# Side-chain swaps in an antibody Fv modelled against an MmcQ/YjbR family protein

The starting design was an antibody Fv positioned on a loop-rich face of its target, an MmcQ/YjbR family DNA-binding protein from the Sinorhizobium/Ensifer group. All structures and binding outcomes described here were computed, not measured.

Target sequence: MLTEELEKLALSLPGTQENAHFGTRDFRVGKRIFMSLPEAGRVVFKFTRDQQRMLLEMEPGVCAAVPGGWGDRGWTSLYFVGADEELIRQSMETAWRNVAPKNLVRKNGRH

Starting design: VH: QVQLVQSGAEVKKPGASVKVSCKAFGYTFTKHVIHWVRQAPGQGLEWVGWISPKDGETNYAQKFQGRVTMTRDTSISTAYMELSRLRSDDTAVYYCARQNRNRLDLDIWGQGTMVTVSS VL: DIQMTQSPSSVSASVGDRVTIACRASESSDTLVNWYQQRPGKAPQLLIYAASILFSGVPSRFSGSGSGTDFTLTINSLQPEDFATYYCQQYRGVLLTFGGGTKLEIK

Binder residues carry the prefix H: (heavy chain) or L: (light chain), and target residues have none. Numbering is sequential along each chain and follows no antibody scheme.

In the heavy chain, H:V33 and H:W50 rested against V81, whose backbone formed a hydrogen bond with H:Q99. H:K54 made a salt bridge with E85, and CDR-H3 lay across G61, V62, Y79, D84 and L87. In the light chain, L:D30 paired with R42 and hydrogen-bonded to S77, while L:T31 hydrogen-bonded to Y79. L:I53 sat against P60, and L:V94 against A40. Each variant was compared with the working design, meaning the best design up to that point.

## 1. H:L104F

Relative to the starting design, H:L104F made the predicted interaction with the target far weaker. The CDR-H3 leucine had rested against Y79, but with phenylalanine the complex could not be modelled reliably. The rigid ring may have been too large for this site, and leucine was retained.

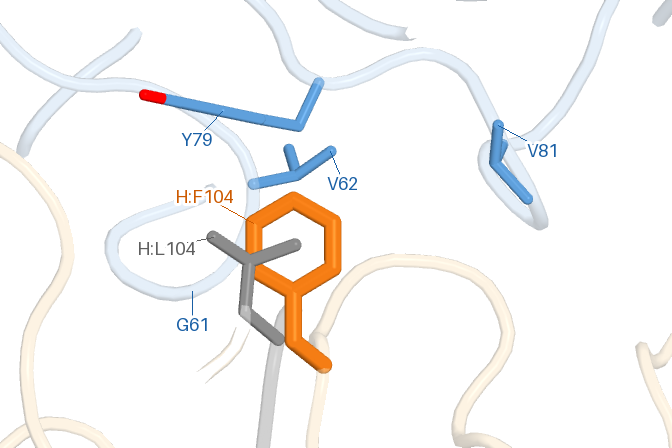
H:L104F near target G61, V62, Y79 and V81, with the old side chain in gray, the new one in orange and target residues in blue. The close-ups each come from a single predicted structure, whose polar contacts are dashed; only those that persist from model to model count as bonds in the text.

## 2. L:G93T

With L:G93T, the modelled complex seemed much more loosely bound. The CDR-L3 glycine had only grazed E39, A40 and Y79, and the variant gave no dependable binding geometry. Those light contacts did not explain the loss, although the loop may need glycine's small size or backbone freedom. The swap was dropped.

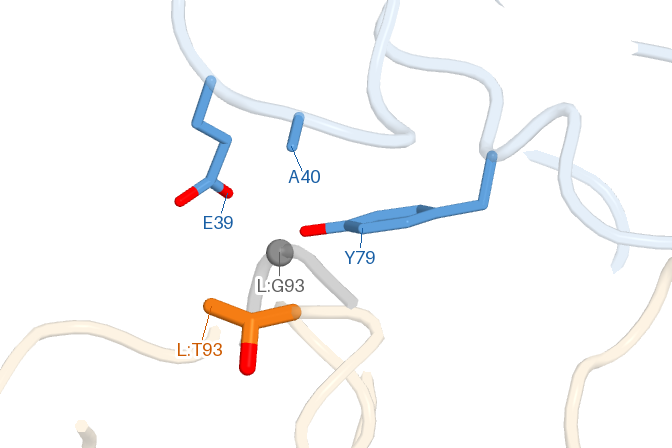
L:G93T laid onto the earlier design's pose, with target E39, A40 and Y79.

## 3. L:Y49K

Predicted binding after L:Y49K moved sharply downward from that of the working design. This framework tyrosine had made only marginal contact with P60, and the lysine variant could not be placed with confidence. The contacts offered little explanation; the ring might instead support the neighbouring binder loops. Tyrosine stayed.

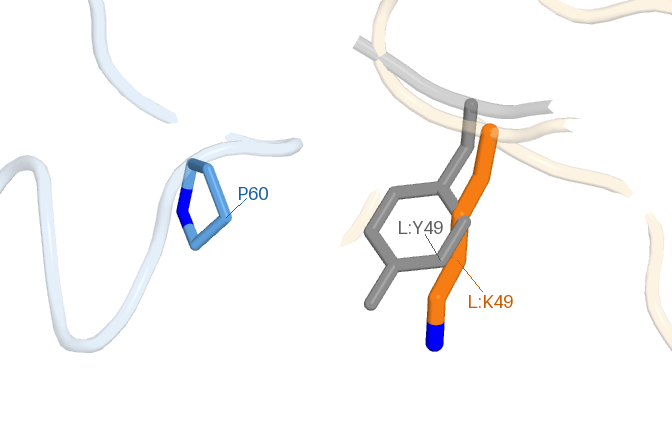
L:Y49K beside target P60.

## 4. L:V94S

The binder with L:V94S was a far weaker predicted hit than the working design. The CDR-L3 valine had packed against A40, whereas serine left the binding geometry uncertain. A small polar side chain probably could not replace that nonpolar contact, and the swap was not kept.

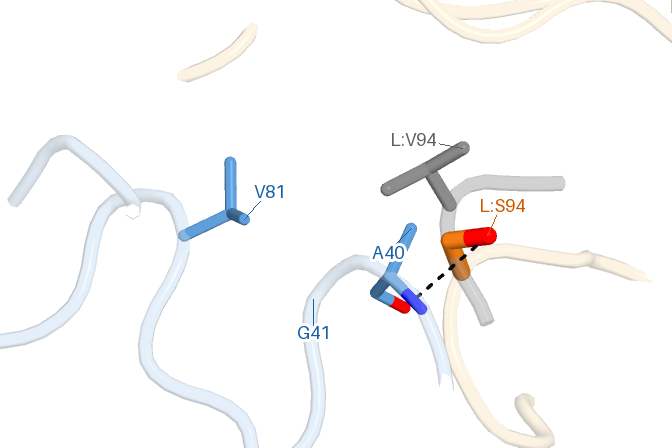
L:V94S with target A40, G41 and V81.

## 5. L:V94T

The L:V94T variant was predicted to associate with the target much less readily than the working design. It too lacked a reliable pose. Threonine has nearly the shape of valine, with a hydroxyl replacing a methyl group, so polarity seemed a likelier problem than size beside A40. Valine was again retained.

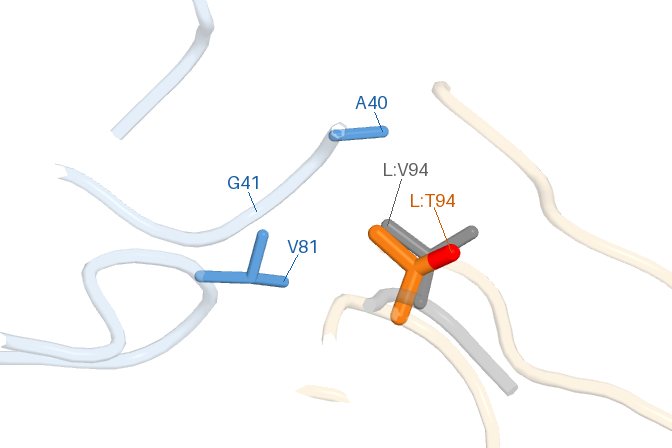
L:V94T with target A40, G41 and V81.

## 6. L:L32I

Once L:L32I was made, binding to the target was expected to be far better. The CDR-L1 leucine had held no consistent contact, while isoleucine settled against G61, V62, C63 and Y79. The residues are isomers, so branching closer to the backbone probably matched this largely nonpolar patch better.

Elsewhere, H:N102 gained a main-chain hydrogen bond with G82, along with packing and hydrogen bonding to D84. Packing was lost between H:R101 and D84, H:N102 and V62, and L:D30 and R42. This variant became the working design.

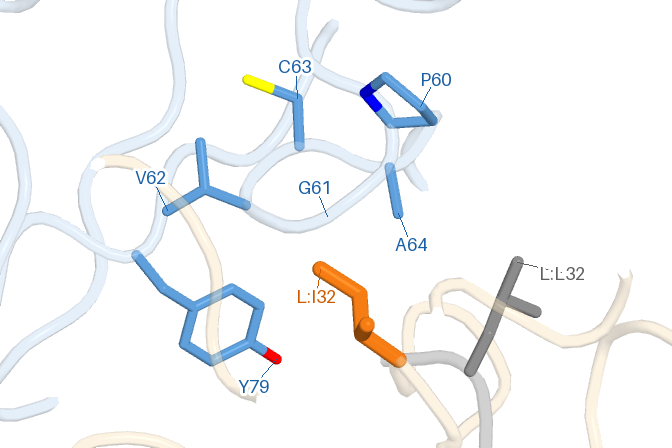
L:L32I with target P60, G61, V62, C63, A64 and Y79.

## 7. L:D30S

Relative to the working design, L:D30S made the predicted interaction neither clearly stronger nor weaker. This CDR-L1 position lost its salt bridge with R42 and its contact with P67, but kept hydrogen bonds to S77 and, through its backbone, Y79. Serine also bonded to the A65 backbone, and L:I32 reached A64. These gains may have offset the lost charge pair. Aspartate remained in place.

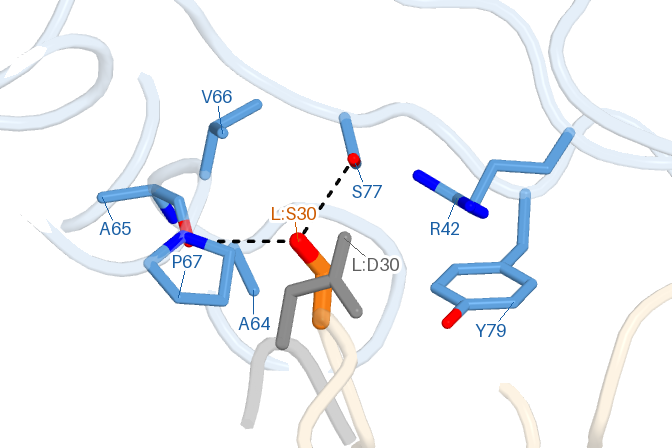
L:D30S with target R42, A64, A65, V66, P67, S77 and Y79.

## 8. H:L104T

With H:L104T, the modelled complex seemed more tightly bound. Leucine had lain against V62 and Y79 while sharing a main-chain hydrogen bond with G61. Threonine gave up that packing, kept the bond and added another from its hydroxyl to the G61 backbone. L:Y91 also came to rest on Y79, and L:D30 on S77. A compact polar residue apparently suited the accessible backbone at G61, and the swap was carried forward alongside L:L32I.

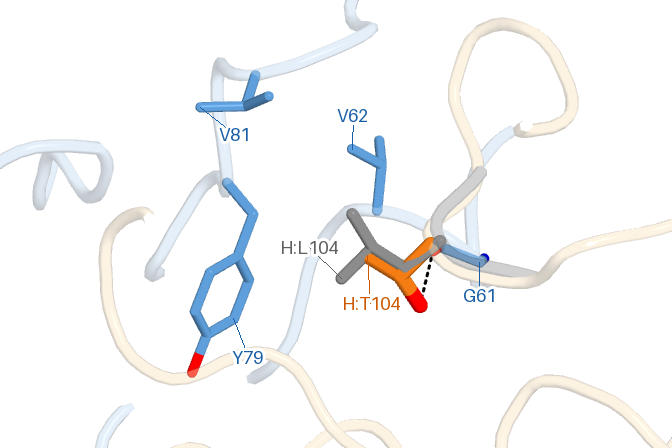
H:L104T with target G61, V62, Y79 and V81.

## 9. L:D30K

After L:D30K, computed binding fell far below that of the working design. Lysine placed a positive charge near R42, where aspartate had formed a salt bridge. The hydrogen bonds to S77 and Y79 disappeared, as did packing against V66, P67 and S77, and L:Y91 came off Y79. Since serine had been tolerated, repulsion and the wider disruption probably mattered more than the missing salt bridge alone. The swap was discarded.

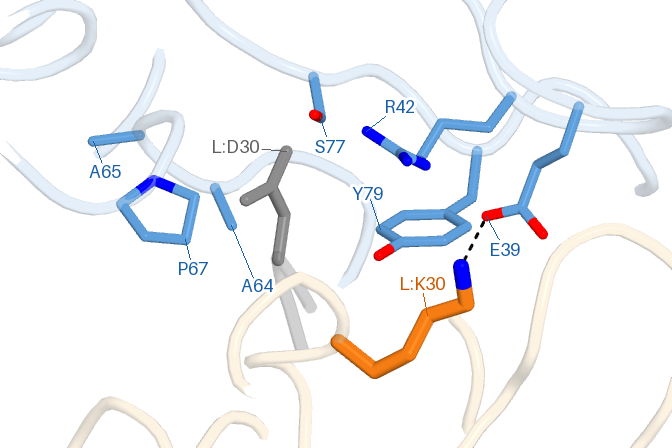
L:D30K with target E39, R42, A64, A65, P67, S77 and Y79.

## 10. L:V94L

The binder with L:V94L was predicted to be a hit comparable to the working design. Leucine kept the packing against A40 and extended it to G41, but lost a main-chain hydrogen bond that valine by then made with A40. H:D55 also came near the like-charged E5. Together with the earlier serine and threonine variants, this suggested that nonpolar character mattered more here than exact size. Valine was kept.

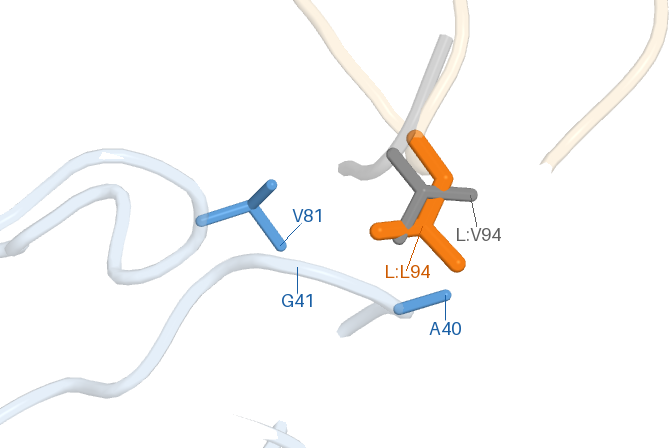
L:V94L with target A40, G41 and V81.

## 11. L:Y91L

In the model, the L:Y91L variant associated with the target about as readily as the working design. The CDR-L3 tyrosine had packed against Y79, whereas leucine only brushed Y79 and V81. L:D30 lost its packing against S77, but L:R92 moved onto Y79 and may have compensated for the missing ring. The working design was unchanged.

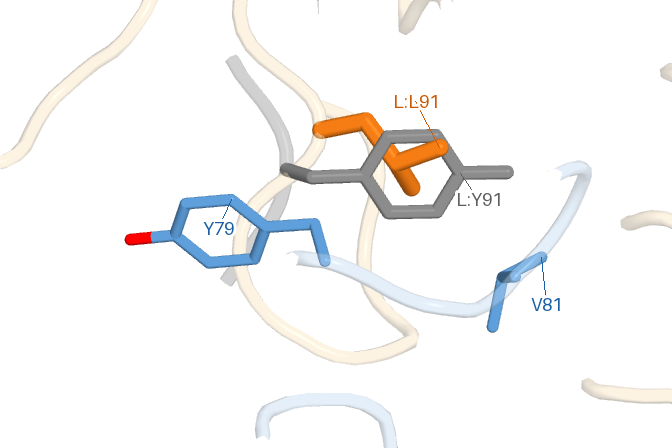
L:Y91L with target Y79 and V81.

## 12. L:D30M

With L:D30M in place, binding was expected to be poorer. Methionine lay against A64, S77 and Y79 and preserved the backbone hydrogen bond to Y79. It lost the R42 salt bridge, the S77 hydrogen bond and contact with V66 and P67. Nonpolar packing seemed an incomplete substitute for the polar bonds of aspartate or serine, though less costly than lysine's charge. The swap was not adopted.

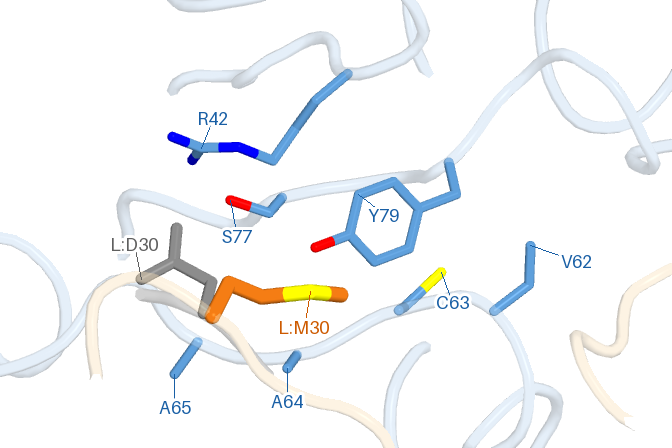
L:D30M with target R42, V62, C63, A64, A65, S77 and Y79.

## 13. H:N102Y

Compared with the working design, H:N102Y made the computed interaction far weaker. The CDR-H3 asparagine had hydrogen-bonded to the backbone and side chain of D84, shared a main-chain bond with G82, and packed against D84 and L87. Tyrosine retained only the packing against D84. Elsewhere, L:V94 reached V81 and H:D55 approached the like-charged E5. The bulky ring probably could not reproduce the short amide's bonding geometry, and asparagine stayed.

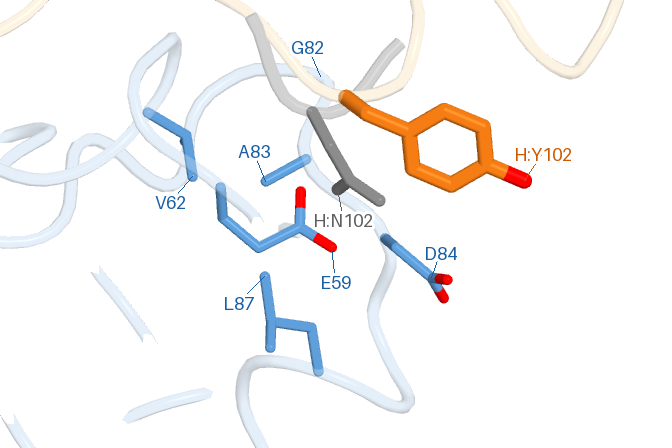
H:N102Y with target E59, V62, G82, A83, D84 and L87.

## 14. H:T104Y

With H:T104Y, the predicted complex seemed much more loosely bound. Tyrosine packed against Y79 and V81 and bonded to the V81 backbone, while H:R101 regained its packing against D84. However, threonine's hydrogen bonds to G61 were lost, along with those from H:N102 to the D84 side chain and from the L:D30 backbone to Y79. As with phenylalanine, an aromatic ring appeared to crowd this site. Threonine was retained.

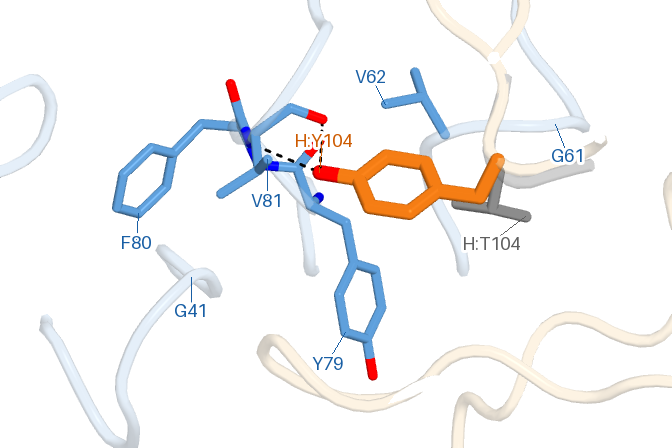
H:T104Y with target G41, G61, V62, Y79, F80 and V81.

## 15. L:T31G

Per the model, binding after L:T31G moved upward from that of the working design. The CDR-L1 threonine by then made only glancing contact with Y79, whereas glycine hydrogen-bonded to it through the backbone. L:R92 also settled against Y79, although H:Q99 lost its bond to the V81 backbone. Removing the side chain may have let the loop fit more closely around Y79. The swap was carried forward.

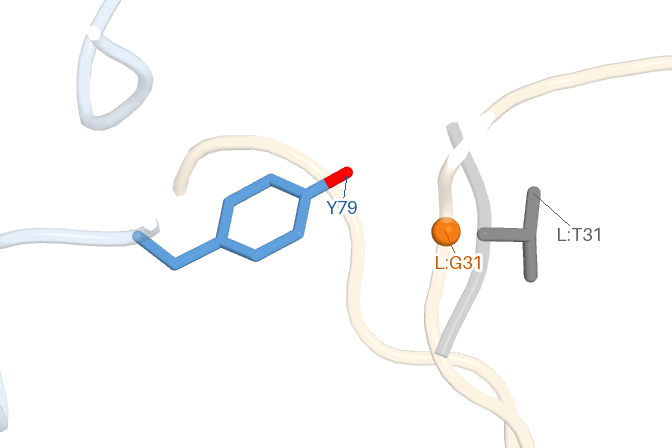
L:T31G beside target Y79.

## The final design

The best design overall carried L:T31G/L:L32I/H:L104T. It was predicted to bind far better than the starting design, and its interface was modelled with confidence.

Final design: VH: QVQLVQSGAEVKKPGASVKVSCKAFGYTFTKHVIHWVRQAPGQGLEWVGWISPKDGETNYAQKFQGRVTMTRDTSISTAYMELSRLRSDDTAVYYCARQNRNRTDLDIWGQGTMVTVSS VL: DIQMTQSPSSVSASVGDRVTIACRASESSDGIVNWYQQRPGKAPQLLIYAASILFSGVPSRFSGSGSGTDFTLTINSLQPEDFATYYCQQYRGVLLTFGGGTKLEIK

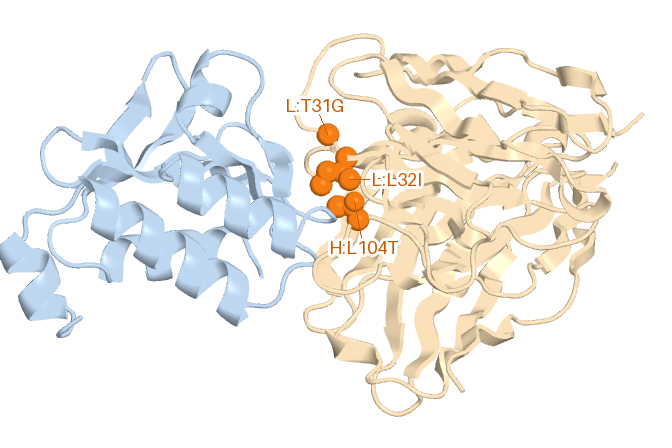
The whole final complex, with the target in pale blue, the binder in pale orange and the side chains changed by L:T31G/L:L32I/H:L104T as orange spheres.

## What the target wants from a binder

The predictions favored a close fit around Y79 and the G61–C63 segment. Isoleucine at L:32 covered this patch and gave the largest predicted gain. Glycine at L:31 offered its backbone to Y79, and threonine at H:104 offered a hydroxyl to the G61 backbone.

Around that centre, they favored asparagine at H:102 for hydrogen bonding with G82 and D84, and a nonpolar valine or leucine at L:94 against A40. L:30 did best with a short polar residue able to bond to S77, either aspartate or serine, while L:91 accepted tyrosine or leucine. H:W50 against V81 and the salt bridges from H:K54 to E85, H:R101 to D84 and L:R92 to E39 also featured in the final interface, but those positions were not varied.

The predictions disfavored aromatic rings at H:104, tyrosine at H:102, small polar residues at L:94, and methionine or especially lysine at L:30 near R42. They also favored keeping L:G93 and L:Y49, where the swaps tried were very costly even though the original residues made little contact with the target.